How does a small protein grip a surface where greasy side chains lie among charged ones? Burying the former is generally rewarding, while burying the latter costs them their water. This site also has an exposed strand edge, whose backbone needs precisely placed hydrogen-bond partners. It belongs to a probable septum site-determining protein MinC from Fusobacteriota, and the binder was a miniprotein of 63 residues. All structures and effects described here were computed, and none was measured.

The target sequence: MLKGVKEGISIEINNYNEDIKELKDKLKNKDFLGEDVDFILRRKDKKYFREIYDLVNEYGYDAYILKDEEEKEEVEEEKTLIVKKTVRSGTRIEFDGNIVIVGDVNPGSEIFADGDVYIYGRARGIIHAGRKGDITRRILALGMEVNQIRIGNIYAKGDGGLKKGVSETAYVEDGRIVLQEYKWI

The starting binder: MDEPDKELLEFLFEFFPERYGIKVPKEDAEKLVELLEEDKVDEVNKFLKEHGFGIKVFMETEN

Backbone model:
Amino acid sequence: MLKGVKEGISIEINNYNEDIKELKDKLKNKDFLGEDVDFILRRKDKKYFREIYDLVNEYGYDAYILKDEEEKEEVEEEKTLIVKKTVRSGTRIEFDGNIVIVGDVNPGSEIFADGDVYIYGRARGIIHAGRKGDITRRILALGMEVNQIRIGNIYAKGDGGLKKGVSETAYVEDGRIVLQEYKWI
Amino acid sequence: MDEPDKELLEFLFEFFPERYGIKVPKEDAEKLVELLEEDKVDEVNKFLKEHGFGIKVFMETEN
């Protein structure tokens, strides 16, 4: 569903197939939309952001996520587990939300989250974000030394690129896990 | 503890805006770090709700 708002055109995804079709139809009619229009996605729809961004970018438009007061009215709570300890070898932590570790994750540990995984420490073992197939999730660690990472149904295994021991973010780009060095500012 | 607090603040400052599309003013992030350091889970959740974050926090500590 598309609406005109102060910041541009608001996109609300209540029925994905119908709403994406509506967006595509509007994008094909460039004379109707104009040239200086931005598309805005609700926070609750952020899982579709990459697809929407790529789609509107194909037609020369930009997109971003809505901020401010409207978020307060439509935001669903997302669960986050904070574990303030080192995760010992042989331990499996599972949670139906995000997991934040304030400590190290030792070899032989397994972290399974439905959401994101953030490790404020040295990450070893196996880390799985987006366990139910959500490839938009991210893994961040201060020292990335994992044996395996998986985001949604996409995984990376091996010892070279996964064991640099630096601060890195892992995310899915073009169906592959990409590791990007993270600089603390 | 003071130096780790600063790094945790910067981590949370990147965590909330990048992942959830929310900009967190530095003063709000500092308060959130203080509450997290004191294990005040209910106050953390109240803070998050009052500032429009759609996040509910659960904590495990080594005790």

At the start, the binder's first helix lay across the target's Val100, Tyr118, Tyr120 and Trp184. Its strand and flanking loops paired with the target's backbone from Glu78 to Lys84. Each step mutated the best design so far and was compared with it.

## Step 1: Helix and strand together

Phe11Met + Arg19Phe + Phe58Asn was predicted to bind worse, and the starting design stayed. No reliable bound arrangement emerged. In the binder's helix, Phe11 had touched the target's Val100, Tyr118, Leu140 and Trp184, and Arg19 had formed a salt bridge with Asp116. On the strand, Phe58 had covered the target's Lys79, Leu81 and Phe95. Losing either ring or the charge could have been responsible.

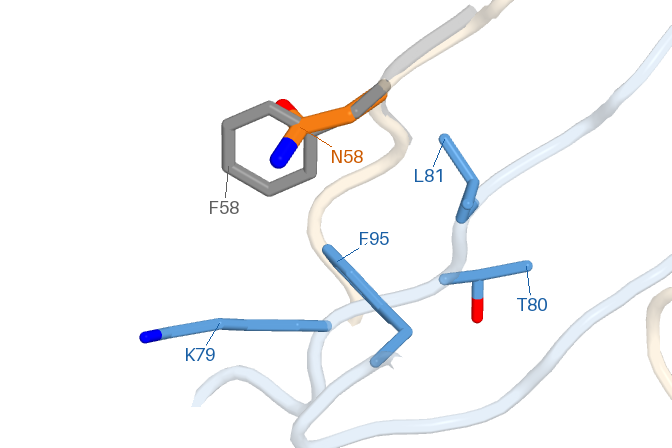
Phe58Asn, overlaid on the earlier pose near Lys79, Leu81 and Phe95, with the old side chain gray, the new one orange and target residues blue. Here and below, any dashes link polar atoms that lie close in one sampled model; the discussion ignores those that don't recur across predictions.

## Step 2: Positions 21 and 59

Gly21Lys + Met59Pro was also predicted to bind worse and was dropped, with its placement uncertain. The binder's loop residue Gly21 had only grazed the target's Ile65, while Met59 had leaned on Lys84. Proline restricts the backbone and may have distorted the strand, though lysine could also have strained the loop.

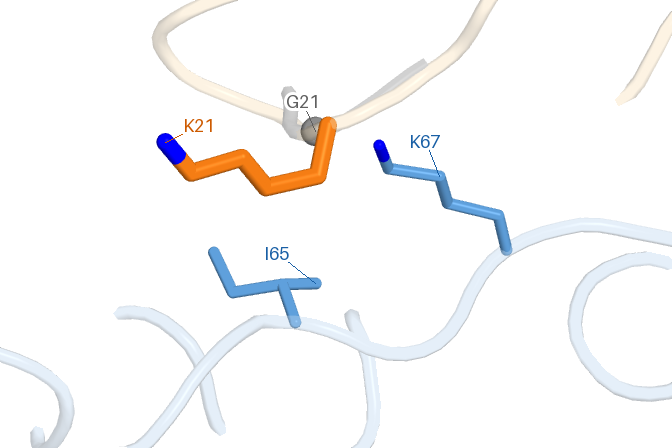
Gly21Lys, overlaid on the earlier pose near the target's Ile65 and Lys67.

## Step 3: Positions 8 and 60

With Leu8Phe + Glu60Ile, the binder was predicted to bind better, and both mutations were carried forward. Leu8 had contacted the target's Tyr120, whereas the phenylalanine also reached Val100, Val102 and Trp184. Just beyond the binder's strand, Ile60 preserved the backbone hydrogen bonds and added the target's Val83 to an existing contact with Leu81. Both changes plausibly buried more nonpolar surface.

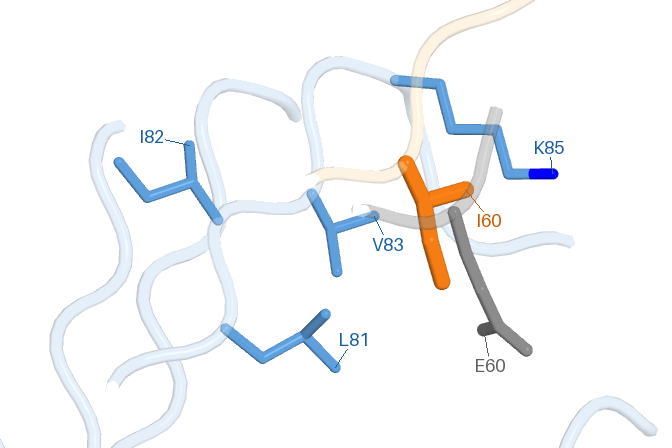
Glu60Ile beside the target's Leu81, Ile82, Val83 and Lys85.

## Step 4: Along the first helix

Pro4Met + Leu12Phe was predicted to bind far better and became the best design so far. Met4 settled against the target's Tyr120, which proline had hardly reached. Phe12 retained leucine's contacts with the target's Val100 and Tyr118 and extended to Thr80. Meanwhile, the binder's Phe8 shifted from Val100 and Val102 toward Tyr118. The helix seems to have found a fuller fit, although neither mutation was tested alone.

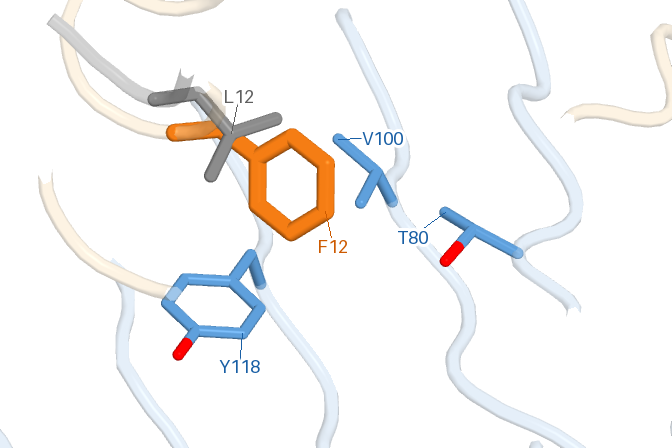
Leu12Phe among the target's Thr80, Val100 and Tyr118.

## Step 5: Both ends of the binder

Next came Met4Asp + Ile60Phe + Glu62Trp, which was predicted to bind better and was kept whole. Asp4 still touched the target's Tyr120, so that contact did not require methionine. Phe60 extended the Leu81 and Val83 contacts to the target's Ile93, while losing a backbone hydrogen bond to Lys84. Trp62 lay against the target's Lys85 and Thr91, where glutamate had made little contact. The broader coverage probably outweighed the lost bond.

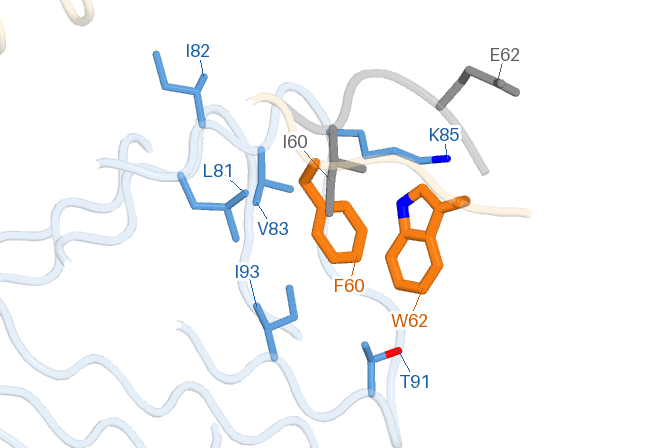
Ile60Phe + Glu62Trp near the target's Leu81, Val83, Lys85, Thr91 and Ile93.

## Step 6: The face of the helix

Phe8Ser + Phe15Pro + Glu18Gln was predicted to bind far worse and was discarded. The complex could not be modelled with confidence. The binder's Phe8 had nestled among the target's Tyr118, Ile119, Tyr120, Leu140 and Trp184, Phe15 had met Tyr118 and Tyr182, and Glu18 had paired with Arg50. Removing rings and a charge while putting proline inside a helix left several possible causes.

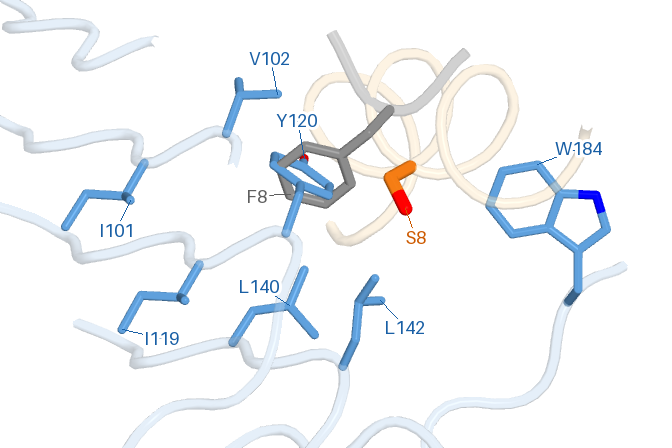
Phe8Ser near the target's Ile119, Tyr120, Leu140 and Trp184.

## Step 7: Redistributing bulk

Phe8Leu + Phe11Trp was predicted to bind worse, leaving the step 5 design in place. Of phenylalanine's partners on the target, Leu8 held only Tyr120 and Trp184. Trp11 maintained the old contacts and added a hydrogen bond to the target's Tyr182, but the binder's Phe15 lost touch with that tyrosine. Extra bulk at position 11 apparently could not make up for less at position 8.

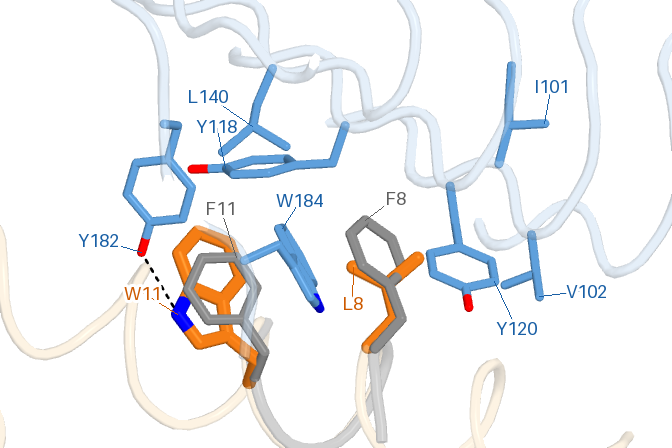
Phe8Leu + Phe11Trp near the target's Tyr118, Tyr120, Leu140, Tyr182 and Trp184.

## Step 8: The rim of the interface

The variant Gly21Phe + Lys49Arg was predicted to bind far worse and was set aside, again without a dependable pose. The binder's Gly21 had just brushed the target's Phe49 and Ile65, and its Lys49, in the third helix, had been equally marginal to Glu77. Such faint contacts did not explain the result. Taken with step 2, it suggested that the loop needed glycine's small size or flexibility.

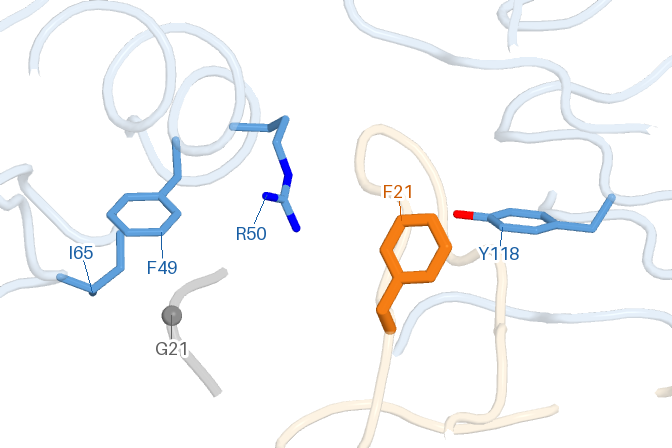
Gly21Phe, overlaid on the earlier pose near the target's Phe49, Arg50 and Ile65.

## Step 9: Side chains beside the strand edge

Phe58Asp + Phe60Leu was predicted to bind worse, so both phenylalanines stayed. Asp58 still made backbone hydrogen bonds to the target's Thr80 and Ile82, but the side-chain contacts with Lys79, Leu81 and Phe95 disappeared. Leu60 fell short of the target's Ile93. Strand pairing thus survived, and the cost probably came from uncovering the nonpolar surface beside it.

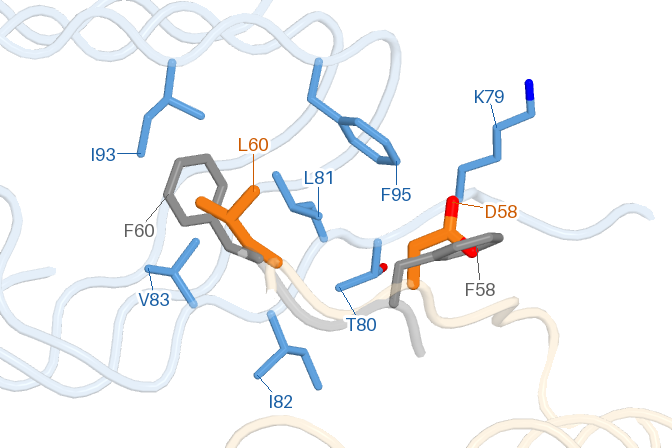
Phe58Asp + Phe60Leu near the target's Lys79, Leu81, Val83, Ile93 and Phe95.

## Step 10: Shorter helix side chains

Shortening two residues with Phe8Val + Glu18Asp gave a design predicted to bind worse, which was not retained. Val8 touched the target's Val102, Tyr120 and Trp184 but gave up Tyr118, Ile119 and Leu140. The binder's neighbouring Phe11 also lost Tyr118 and Leu140. Asp18 had no lasting partner, presumably being too short for glutamate's salt bridge with the target's Arg50.

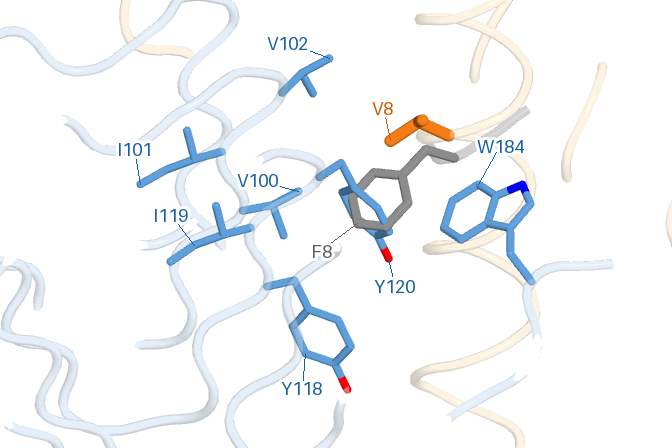
Phe8Val near the target's Val102, Tyr118, Ile119, Tyr120 and Trp184.

## Step 11: Positions 11 and 39

Phe11Leu + Asp39Glu was predicted to bind worse, and the best design so far was unchanged. Leu11 kept the target's Trp184 but let go of Tyr118, Leu140 and Tyr182, and the binder's Phe15 came away from both tyrosines. In a binder loop, Glu39 preserved aspartate's salt bridge with the target's Lys84. That made the missing ring the likelier cause.

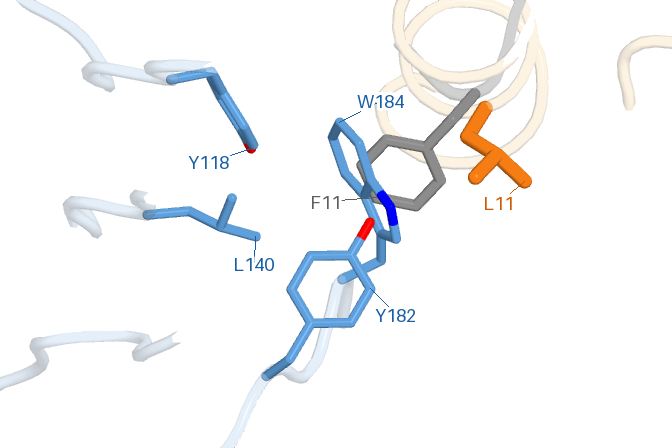
Phe11Leu near the target's Tyr118, Leu140, Tyr182 and Trp184.

## Step 12: Neutral polar replacements

For Phe16Ser + Asp39Gln, the prediction was again worse binding, and neither mutation was adopted. The binder's Phe16 had rested against the target's Glu78, Asn98 and Asp116, whereas serine only skimmed Asn98 and Tyr118. Uncharged Gln39 lost the salt bridge to the target's Lys84. Either loss may have mattered, since even polar side chains offer carbon for a ring to lie against.

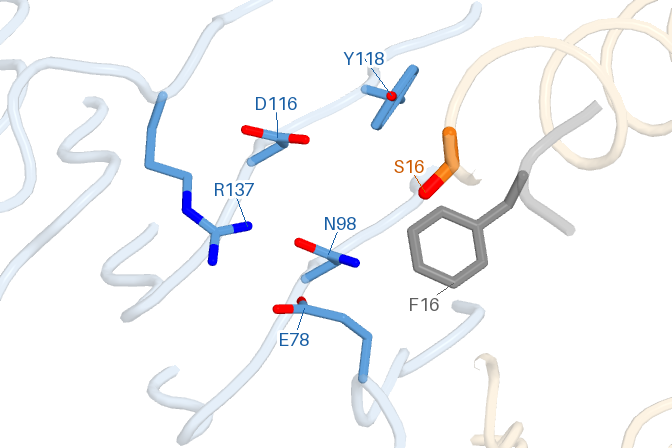
Phe16Ser near the target's Glu78, Asn98, Asp116 and Tyr118.

## Step 13: Three phenylalanines

Phe12His + Phe16Ala + Phe58Gln was predicted to bind far worse and was rejected, with no convincing docked structure. The binder's Phe12 had covered the target's Thr80, Val100 and Tyr118, Phe16 had lain by Asn98, and Phe58 had met Leu81 and Phe95. Polar or tiny replacements probably weakened the helix and strand contacts together.

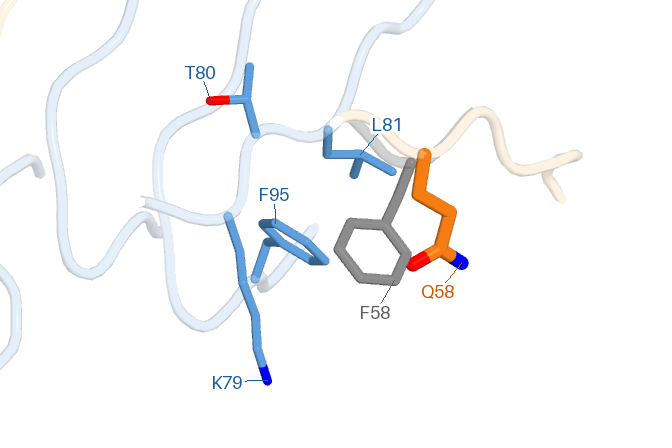
Phe58Gln, overlaid on the earlier pose near the target's Lys79, Leu81 and Phe95.

## Step 14: The loops flanking the strand

Gly54Lys + Phe60Leu was predicted to bind far worse and went no further. Lys54 kept glycine's backbone hydrogen bond to the target's Glu78 and added contacts with Val75 and Glu77. Leu60 this time held the target's Ile93 but lost Leu81. Farther away, the binder's Phe8 slipped off Tyr118 and Ile119. The local changes hardly explained so large a drop, though replacing glycine may have shifted the whole binder.

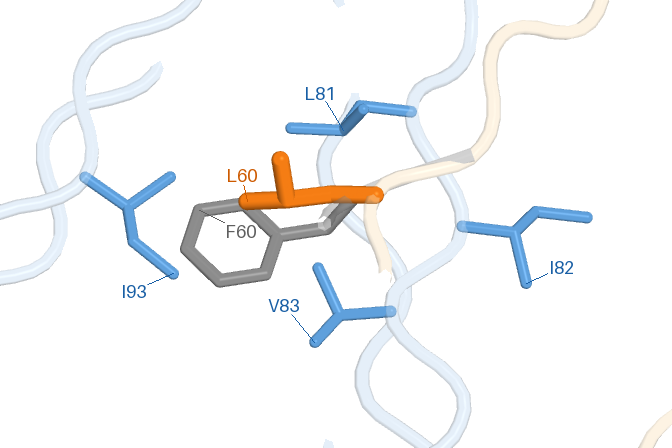
Phe60Leu near the target's Leu81, Val83 and Ile93, with the earlier binder overlaid on the new pose.

## Step 15: Positions 12 and 56

Phe12His + Lys56Pro, predicted to bind far worse, was likewise left behind. The model found no trustworthy placement. The binder's Lys56 had made backbone hydrogen bonds with the target's Glu78 and Thr80, and proline lacks the amide hydrogen that such pairing uses. His12 also put a polar ring where phenylalanine had met the target's Val100, so the two effects could not be separated.

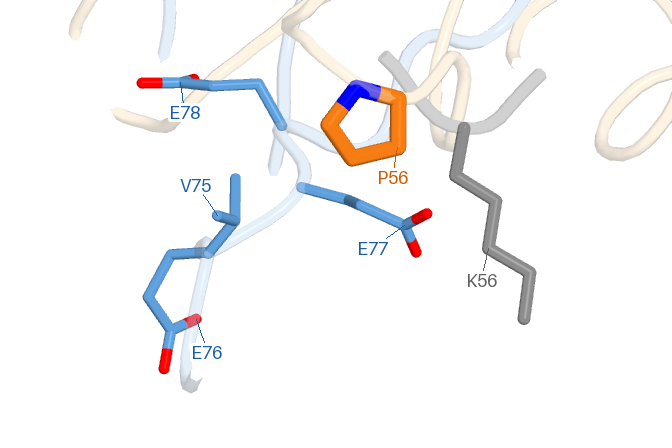
Lys56Pro, overlaid on the earlier pose near the target's Val75, Glu76, Glu77 and Glu78.

## Step 16: Positions 20 and 60

Tyr20Gln + Phe60Tyr was predicted to bind better, and both mutations were kept. At the end of the binder's first helix, Tyr20 had contacted the target's Lys46 and Glu78, while glutamine hydrogen-bonded to Arg50 instead. Nearby, the binder's Glu18 gained a hydrogen bond to the target's Tyr53. Tyr60 made the same contacts as phenylalanine, so the polar rearrangement may explain the gain, although it also brought the binder's Arg19 near the like-charged Arg50.

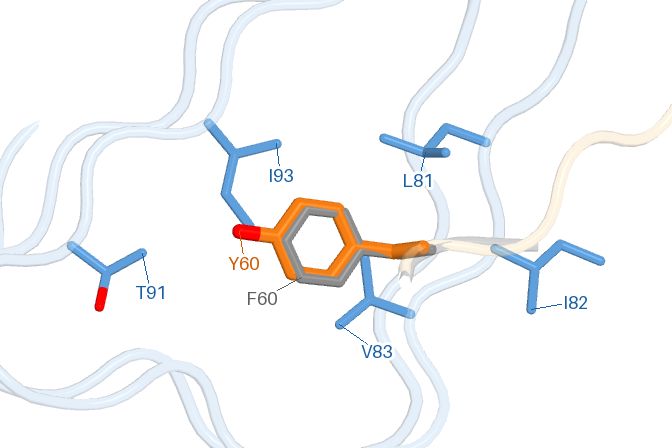
Phe60Tyr near the target's Leu81, Val83, Thr91 and Ile93.

## What this target wants

The step 16 design was the best overall. It had a confidently modelled interface and was predicted to bind far better than the start, carrying Pro4Asp + Leu8Phe + Leu12Phe + Tyr20Gln + Glu60Tyr + Glu62Trp.

The final sequence: MDEDDKEFLEFFFEFFPERQGIKVPKEDAEKLVELLEEDKVDEVNKFLKEHGFGIKVFMYTWN

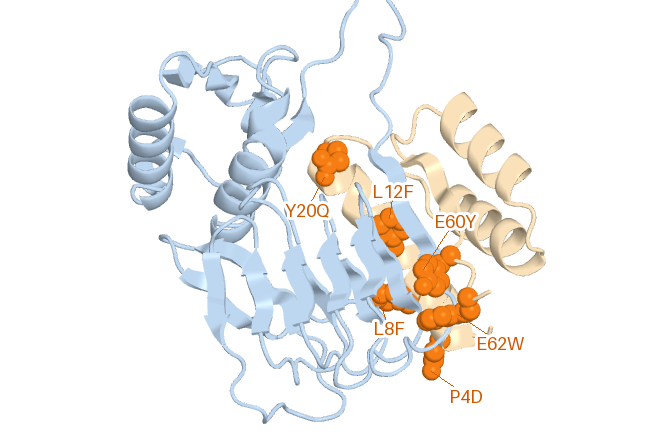
The final complex, with the target pale blue, the binder pale orange and side chains that differ from the start shown as orange spheres.

Because mutations always came in groups, the preferences at individual positions are inferences. On the binder's helix, the predictions favor phenylalanines at 8, 11, 12 and 15, covering the target's surface around Tyr118, with another at 16 beside Asn98. Along the strand, they favor intact backbone pairing, phenylalanine at 58 against the target's Leu81 and Phe95, an aromatic ring at 60 reaching Ile93, and tryptophan at 62 by Lys85.

At the rim, they favor an acid at binder position 39 for the target's Lys84, and glutamate at 18 and glutamine at 20 for Tyr53 and Arg50. They argue against shrinking the central rings or making them polar, placing proline within the helix or strand, and replacing the binder's loop glycines at 21 and 54.